Single substitutions in a nanobody against an archaeal RepA protein

The starting design is a nanobody of 124 residues, and its target is Replication protein RepA from Candidatus Aenigmatarchaeota archaeon, given here as a chain that may be one domain of the full protein. Proteins of this family bind single-stranded DNA. Both chains are numbered sequentially from their first residue, so the nanobody positions do not follow an antibody numbering scheme.

Target sequence: MFALRYIPKKISEINSKTDSRIAIVGKVIEQGENSFVLEDDSGKVEIESEEEVELNKTVRVFCSLTENQLKADIVQSLNGFDLNLFNKVKELYNKAGV

Starting nanobody sequence: QVKLEESGGGSVQTGGSLRLTCAASGRTLSTYSMGWFRQAPGKEREFVSGISWNGGLTGYADSVKGRFTISRDNAKNTVDLQMNSLKPEDTAIYYCAATDLNTGRLPESRVDYWGQGTQVTVSS

Folding the sequences together gives this model.
Amino acid sequence: MFALRYIPKKISEINSKTDSRIAIVGKVIEQGENSFVLEDDSGKVEIESEEEVELNKTVRVFCSLTENQLKADIVQSLNGFDLNLFNKVKELYNKAGV
Amino acid sequence: QVKLEESGGGSVQTGGSLRLTCAASGRTLSTYSMGWFRQAPGKEREFVSGISWNGGLTGYADSVKGRFTISRDNAKNTVDLQMNSLKPEDTAIYYCAATDLNTGRLPESRVDYWGQGTQVTVSS
Repeated sequence: MFALRYIPKKISEINSKTDSRIAIVGKVIEQGENSFVLEDDSGKVEIESEEEVELNKTVRVFCSLTENQLKADIVQSLNGFDLNLFNKVKELYNKAGV
Repeated sequence: QVKLEESGGGSVQTGGSLRLTCAASGRTLSTYSMGWFRQAPGKEREFVSGISWNGGLTGYADSVKGRFTISRDNAKNTVDLQMNSLKPEDTAIYYCAATDLNTGRLPESRVDYWGQGTQVTVSS
């Protein structure tokens, strides 16, 4: 049984040439008919979704990435998640070279 | 304050090639996705191709896939569309577009800046 691996990425780091399955943490800032817009501290991205997501919620979205768009496979609500703290911790890890 | 200016349009025979360039001025669009839409006479404007901020996402309409190639040069603040194997049905006004979404498929409703358009005519 294969478990799908999703690599954590910032929105600005999305690259379909190197990535096929990614996980993005961000805030839902727009809900469209068949998509929503997710924002993190690096940018905004539109993600295709068959299901609605609640505006202004922080979510982790497990995406399948094609060369031209992202499709949500799983949307995980992160109740009580501090996105600013999460980003600050990631920033510290990046500076330390880990 | 941003201006998008298209160039490279013109007339060509079926099977020919053209290269469109969109140059941005007024500010750097390195945090914008850019792309091309087109509108043939009597038809609605349709998406043609798009490219994300770092080029990591690219999109093409099915009708142009394999024939058109989009690229960008953030140092020159330009985006190019290489159009090969042109057909009469590619005849249209081509518009450059920019959005702050990081995407290879630009939603028309979220385009922040449009160019004035450049005519491409493909004859038999």

The nanobody sits on the target through two of its loops, CDR2 and CDR3. In CDR2, Trp53 packs against Ser12, Ser42 and Gly43 of the target, and Leu57 reaches Ile14 and Leu65. The backbone of Gly56 hydrogen-bonds to Ser16, and the backbone of Thr58 pairs with that of Glu67. In CDR3, Asp100 forms a salt bridge with Lys44, Leu101 lies against Val37 and Lys44, and Arg110 forms a salt bridge with Glu30. Asn102 pairs with Lys44 backbone to backbone, while its side chain hydrogen-bonds to the backbone of Ile11. The target surface is thus mixed: greasy patches around Ile14, Leu65 and Val37, with charged residues between them. Every effect described below is read from how a structure prediction model scores the interface, so structures and outcomes alike are computed, not measured.

The first trial makes the substitution Leu101Asn in CDR3. In the starting design, Leu101 packs on the target's Val37 and the carbon chain of Lys44. Predicted binding is far weaker, and the starting design remains the running best. The model finds no reliable placement for Asn101, so there are no new contacts to compare. A likely reason is polarity: asparagine is a poor replacement for a greasy side chain resting against valine.

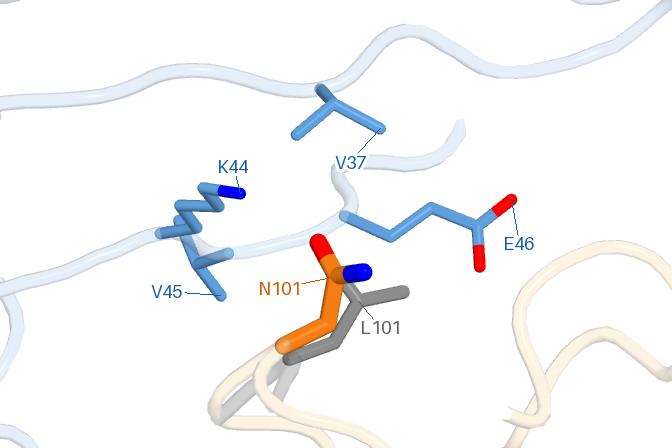
Close-up of Leu101Asn, with the old side chain in gray, the new one in orange and the target's Val37, Lys44, Val45 and Glu46 in blue. Each close-up shows one of several predicted models, with close polar atoms joined by dashes; the description keeps to bonds found in a majority of the models.

The second trial moves one residue along CDR3, to Asn102His. Asn102 holds the backbone of the target's Ile11 through its side chain and pairs with Lys44 through its own backbone. The predicted effect is close to neutral, and the starting design is kept. His102 keeps the backbone pairing with Lys44 and packs on Ile11 and Ile14, but the side-chain hydrogen bond to Ile11 is gone. Perhaps the added packing roughly pays for the lost hydrogen bond.

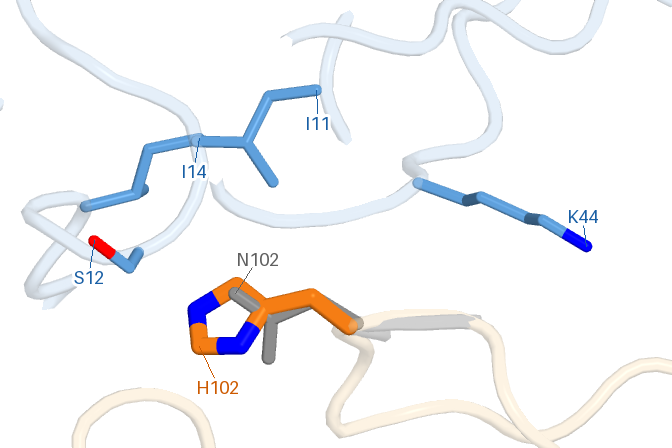
Close-up of Asn102His, with the target's Ile11, Ser12, Ile14 and Lys44.

The third trial turns to CDR2 with Leu57Thr. Leu57 packs on Ile14 and Leu65 of the target. The variant underperforms the running best in silico, by a plain margin, and is dropped. Thr57 has no dependable modelled position. Threonine is smaller and more polar than leucine, so it probably fills the space between two greasy target residues less well.

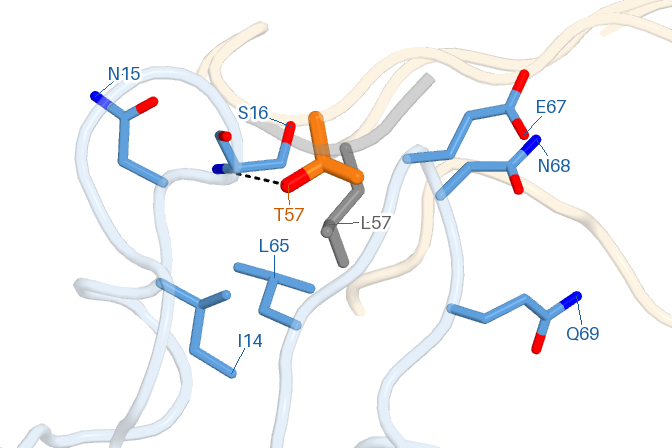
Close-up of Leu57Thr, with the target's Ile14, Asn15, Ser16, Leu65, Glu67, Asn68 and Gln69.

The fourth trial is Asp100Arg, again in CDR3. Asp100 carries a negative charge and forms a salt bridge with the target's Lys44. By the score the variant is far inferior, and the starting design stands. The model does not place Arg100 with any confidence. The substitution replaces an attraction with a likely repulsion, since arginine and lysine are both positively charged.

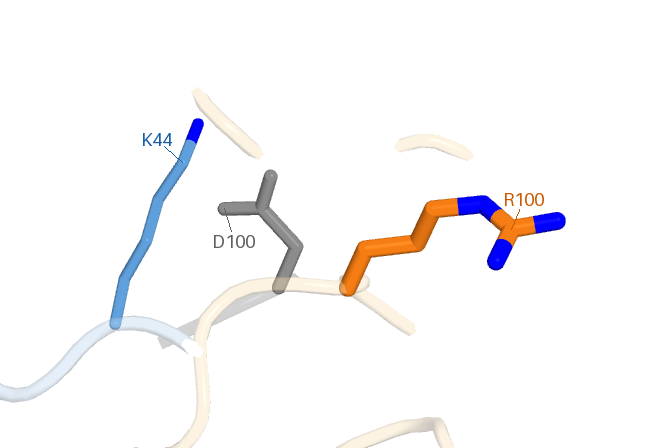
Close-up of Asp100Arg, with the target's Lys44.

The fifth trial makes Thr58Tyr in CDR2. Thr58 contributes a backbone-to-backbone hydrogen bond with the target's Glu67, and its side chain has no listed contact. Predicted binding is far stronger, and the design carrying Tyr58 becomes the running best. The backbone bond to Glu67 survives, and the tyrosine side chain now packs on Lys17 and Glu67. Nearby, the side chain of Asn54 gains a hydrogen bond to the backbone of Ile14, while Trp53 no longer packs on Gly43. The larger aromatic side chain probably helps by covering target surface that threonine leaves open.

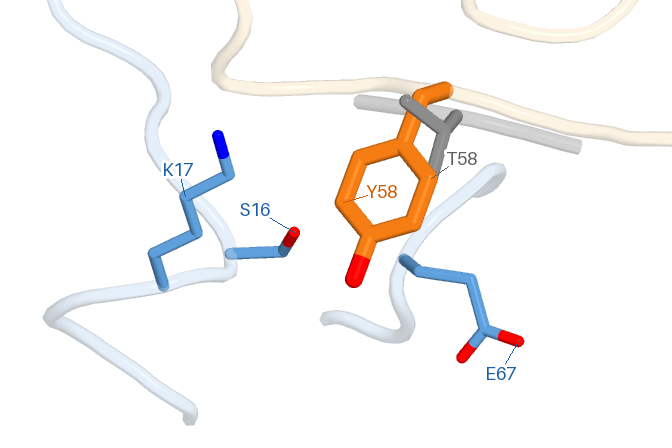
Close-up of Thr58Tyr, with the target's Ser16, Lys17 and Glu67.

The sixth trial repeats Asn102His, this time in the design with Tyr58. Here Asn102 packs on Ile11 as well as making its two hydrogen bonds, to the backbones of Ile11 and Lys44. The same change that was neutral before is now far inferior by the score, and asparagine stays. His102 packs on Ile11 and Ser12, hydrogen-bonds through its side chain to the backbone of Ile14, and keeps the pairing with Lys44. Leu57 also trades Leu70 for Leu65. These contacts look respectable and do not explain so large a drop; the comparison shows mainly that an effect can depend on the rest of the interface.

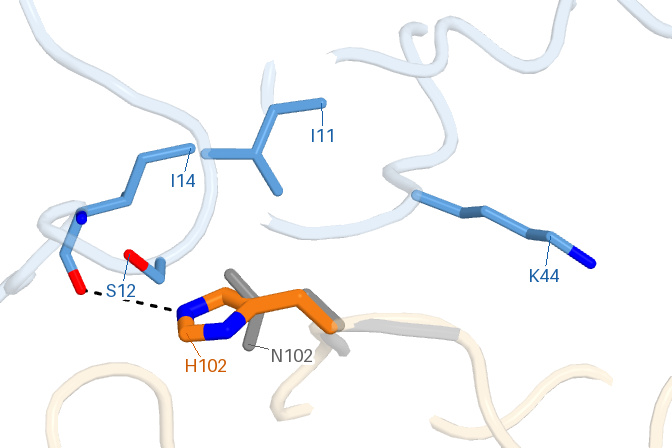
Close-up of Asn102His in the design with Tyr58, with the target's Ile11, Ser12, Ile14 and Lys44.

The seventh trial is Gly104His in CDR3. Gly104 has no side chain and only grazes the target's Asn68. The variant is predicted to bind far more weakly, and the running best is unchanged. His104 cannot be placed reliably. One plausible reading is that there is little room for a bulky ring at this position.

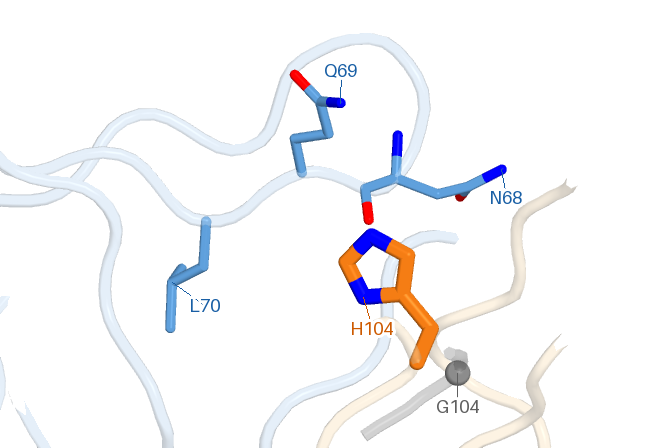
Close-up of Gly104His, with the target's Asn68, Gln69 and Leu70.

The eighth trial changes the neighboring residue, Arg105Asn. Arg105 makes only a slight contact with the target's Asn68. Even so, the predicted effect is strongly negative, and arginine is retained. Asn105 brushes Asn68 and Gln69, which is no less than arginine did. The visible losses are in CDR2, where Leu57 leaves Leu70 and Tyr58 gives up both its packing on Lys17 and its backbone bond to Glu67. Why a change in CDR3 should accompany these losses is not clear from the contacts.

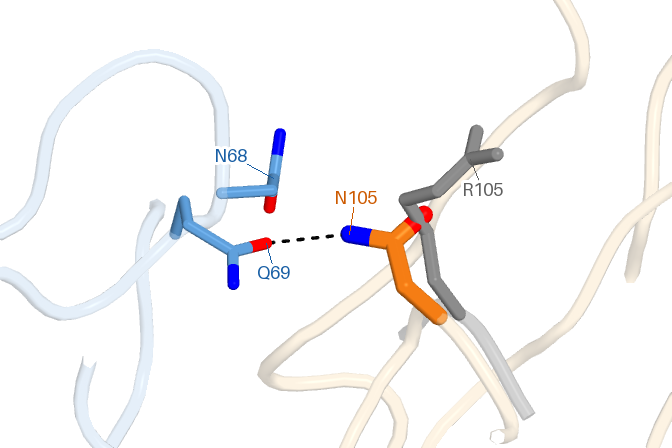
Close-up of Arg105Asn, with the target's Asn68 and Gln69.

The ninth trial is Pro107Asn, also in CDR3. Pro107 lies at the edge of the interface, just within reach of the target's Glu46. The variant is inferior by the score, plainly though not drastically, and proline is kept. Asn107 has the same marginal contact with Glu46. In CDR2, Asn54 loses its hydrogen bond to Ile14, Leu57 swaps Leu70 for Leu65, and the backbone of Tyr58 bonds to Asn68 instead of Glu67. The local contacts do not account for the result.

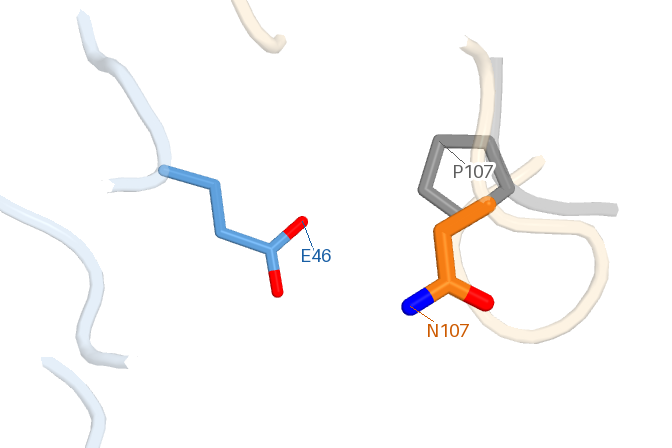
Close-up of Pro107Asn, with the target's Glu46.

The tenth trial returns to position 102 with Asn102Trp. The asparagine still packs on Ile11, hydrogen-bonds to its backbone and pairs with Lys44. With tryptophan in its place, predicted binding is far weaker, and the running best does not change. Trp102 packs on Val45 and no longer touches Ile11. It pairs through its backbone with Lys44 and Glu46, and its side chain hydrogen-bonds to the backbone of Asn68. Tyr58 also loses its contacts with Glu67, bonding to Asn68 through its backbone instead. Tryptophan may simply be too large to settle where asparagine sits.

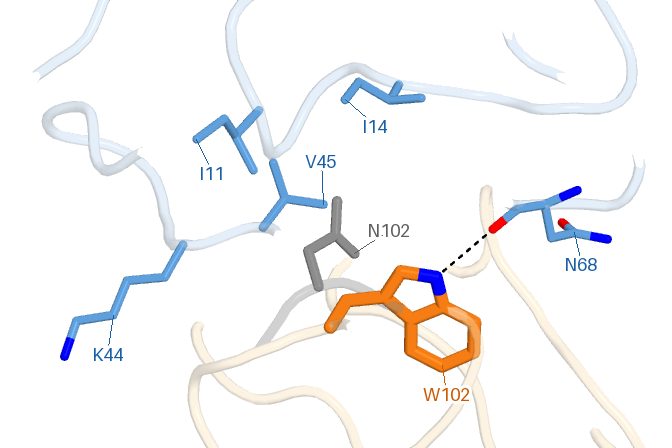
Close-up of Asn102Trp, with the target's Ile11, Ile14, Lys44, Val45 and Asn68.

The eleventh trial is Leu101Ser. In the running best, Leu101 packs on Val37, Lys44, Val45 and Glu46, a broader footing than in the starting design. The variant falls far behind in silico and is set aside. Ser101 has no trustworthy modelled position. Like asparagine before it, serine is polar and shorter than leucine in its greasy reach, so it likely gives up the packing.

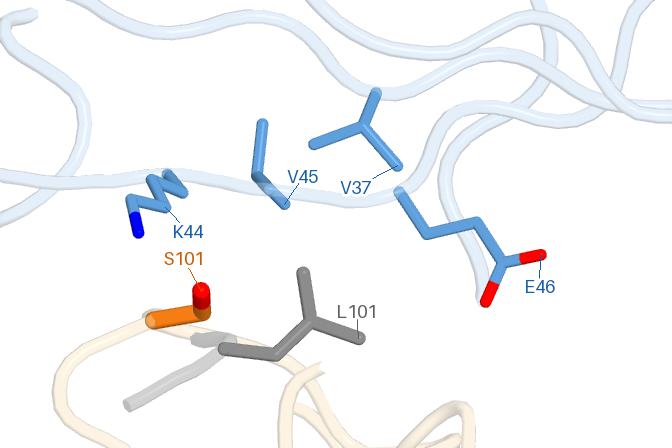
Close-up of Leu101Ser, with the target's Val37, Lys44, Val45 and Glu46.

The twelfth trial is Gly56Tyr in CDR2. Gly56 works entirely through its backbone, which makes two hydrogen bonds with the target's Ser16, one of them backbone to backbone. The predicted effect is strongly negative, and glycine remains. The model offers no confident position for Tyr56. A large side chain probably does not fit where the backbone lies so close to the target.

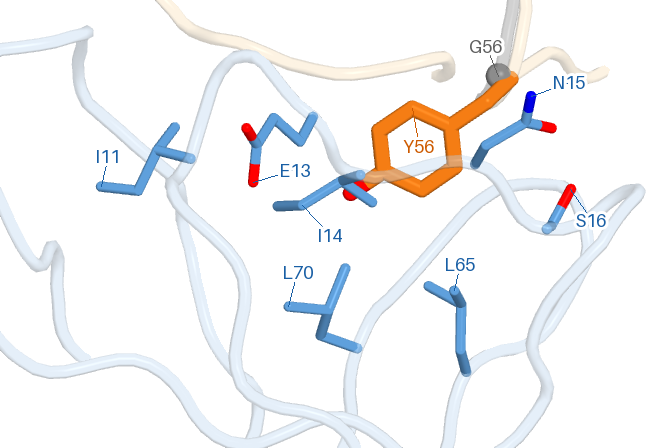
Close-up of Gly56Tyr, the variant laid onto the earlier design's pose, with the target's Ile11, Glu13, Ile14, Asn15, Ser16, Leu65 and Leu70.

The thirteenth trial is Asp100Tyr. Asp100 still forms its salt bridge with Lys44 of the target. The variant is far inferior to the running best by the score, so aspartate is kept. Tyr100, too, lacks a reliable placement. Tyrosine carries no negative charge to answer the lysine, and the arginine tried earlier shares that shortcoming.

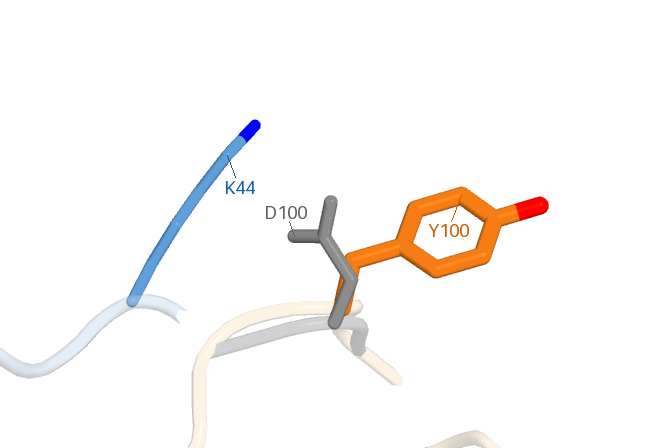
Close-up of Asp100Tyr, with the target's Lys44.

The fourteenth trial is Leu57Tyr. In the running best, Leu57 packs on Ile14, Asn68 and Leu70. Predicted binding is far weaker, and leucine stays. Tyr57 does find a place, against Ile14, Leu65 and Asn68, and Trp53 regains Gly43. Against that, Tyr58 loses its contacts with Glu67, and Leu101 loses Val45. The larger ring may be crowding its neighbors, whereas the threonine tried earlier was probably too small.

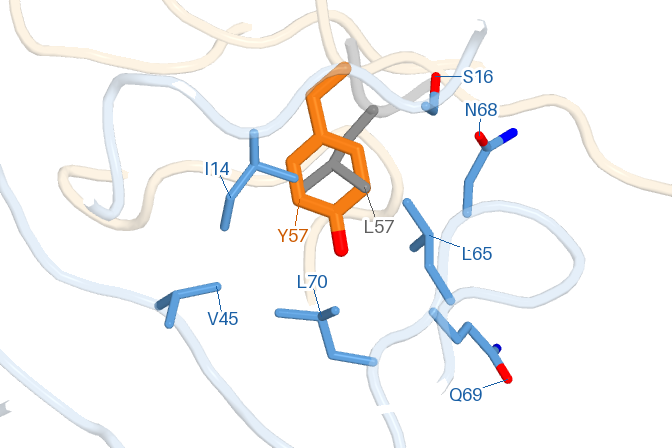
Close-up of Leu57Tyr, with the target's Ile14, Ser16, Val45, Leu65, Asn68, Gln69 and Leu70.

The fifteenth trial is Asn102Phe. Asn102 is the same residue as before, packing on Ile11, bonding to its backbone and pairing with Lys44. This variant outperforms the running best in silico by a plain margin and replaces it, so Phe102 now joins Tyr58. Phe102 packs on Ile11 and Ser12 and keeps the backbone pairing with Lys44, but gives up the side-chain hydrogen bond to Ile11. Asn54 loses its bond to Ile14, Leu57 moves from Leu70 to Leu65, and the backbone of Tyr58 switches from Glu67 to Asn68. Phenylalanine is greasier than histidine and smaller than tryptophan, which may be why it suits the isoleucine here.

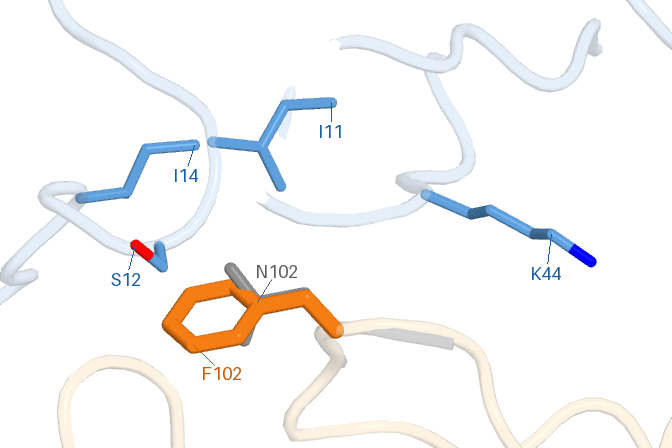
Close-up of Asn102Phe, with the target's Ile11, Ser12, Ile14 and Lys44.

The sixteenth trial is Ser109Arg, near the end of CDR3. Ser109 has no steady contact with the target. The substitution is superior by the score, again plainly, and is carried forward. Arg109 forms salt bridges with Glu30 and Glu46. The likely reason is charge: a positive side chain now faces two acidic residues that serine left unanswered.

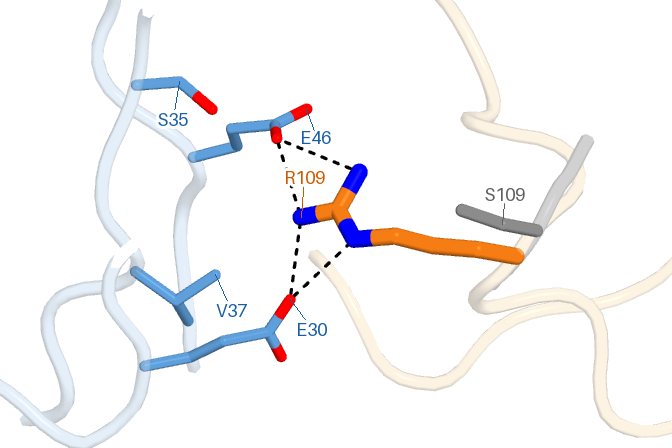
Close-up of Ser109Arg, with the target's Glu30, Ser35, Val37 and Glu46.

That was the last trial, and its product is the overall best: the starting design with Thr58Tyr + Asn102Phe + Ser109Arg. Its predicted binding is far stronger than that of the starting design, and the model is confident in the interface. Whether it binds in reality is unknown.

Final nanobody sequence: QVKLEESGGGSVQTGGSLRLTCAASGRTLSTYSMGWFRQAPGKEREFVSGISWNGGLYGYADSVKGRFTISRDNAKNTVDLQMNSLKPEDTAIYYCAATDLFTGRLPERRVDYWGQGTQVTVSS

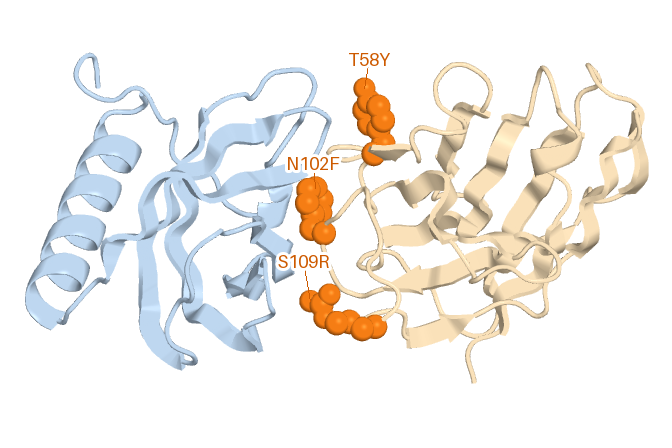
The whole final complex, with the target in pale blue, the binder in pale orange and the side chains that differ from the start as orange spheres.

In this final model, Phe102 packs on Ile11, Ser12 and Ile14 of the target, and Tyr58 rests on Asn68. Outside the two loops, the framework residue Lys65 forms a salt bridge with Glu67.

What this target wants, as far as the predictions go, is a binder that matches its greasy and charged patches separately. Position 101 favors a greasy side chain against Val37 and Lys44; both polar replacements fare far worse. Position 57 favors leucine against Ile14 and Leu65, with threonine and tyrosine both weaker. Position 102 favors phenylalanine over Ile11, but not just any ring: tryptophan scores far worse, and histidine goes from neutral to harmful once Tyr58 is present. Position 58 favors a large aromatic, though tyrosine is the only replacement tried.

Among the charges, position 100 favors a negative side chain for Lys44, and position 109 a positive one for Glu30 and Glu46, where Arg110 also contributes. The predictions advise against bulk at Gly56 and Gly104, each tested with a single large residue. They also favor keeping Arg105 and Pro107, for reasons the contacts leave open. The broader lesson is to match charge with opposite charge, to keep polar side chains off the greasy patches, and to test a substitution again when its surroundings change.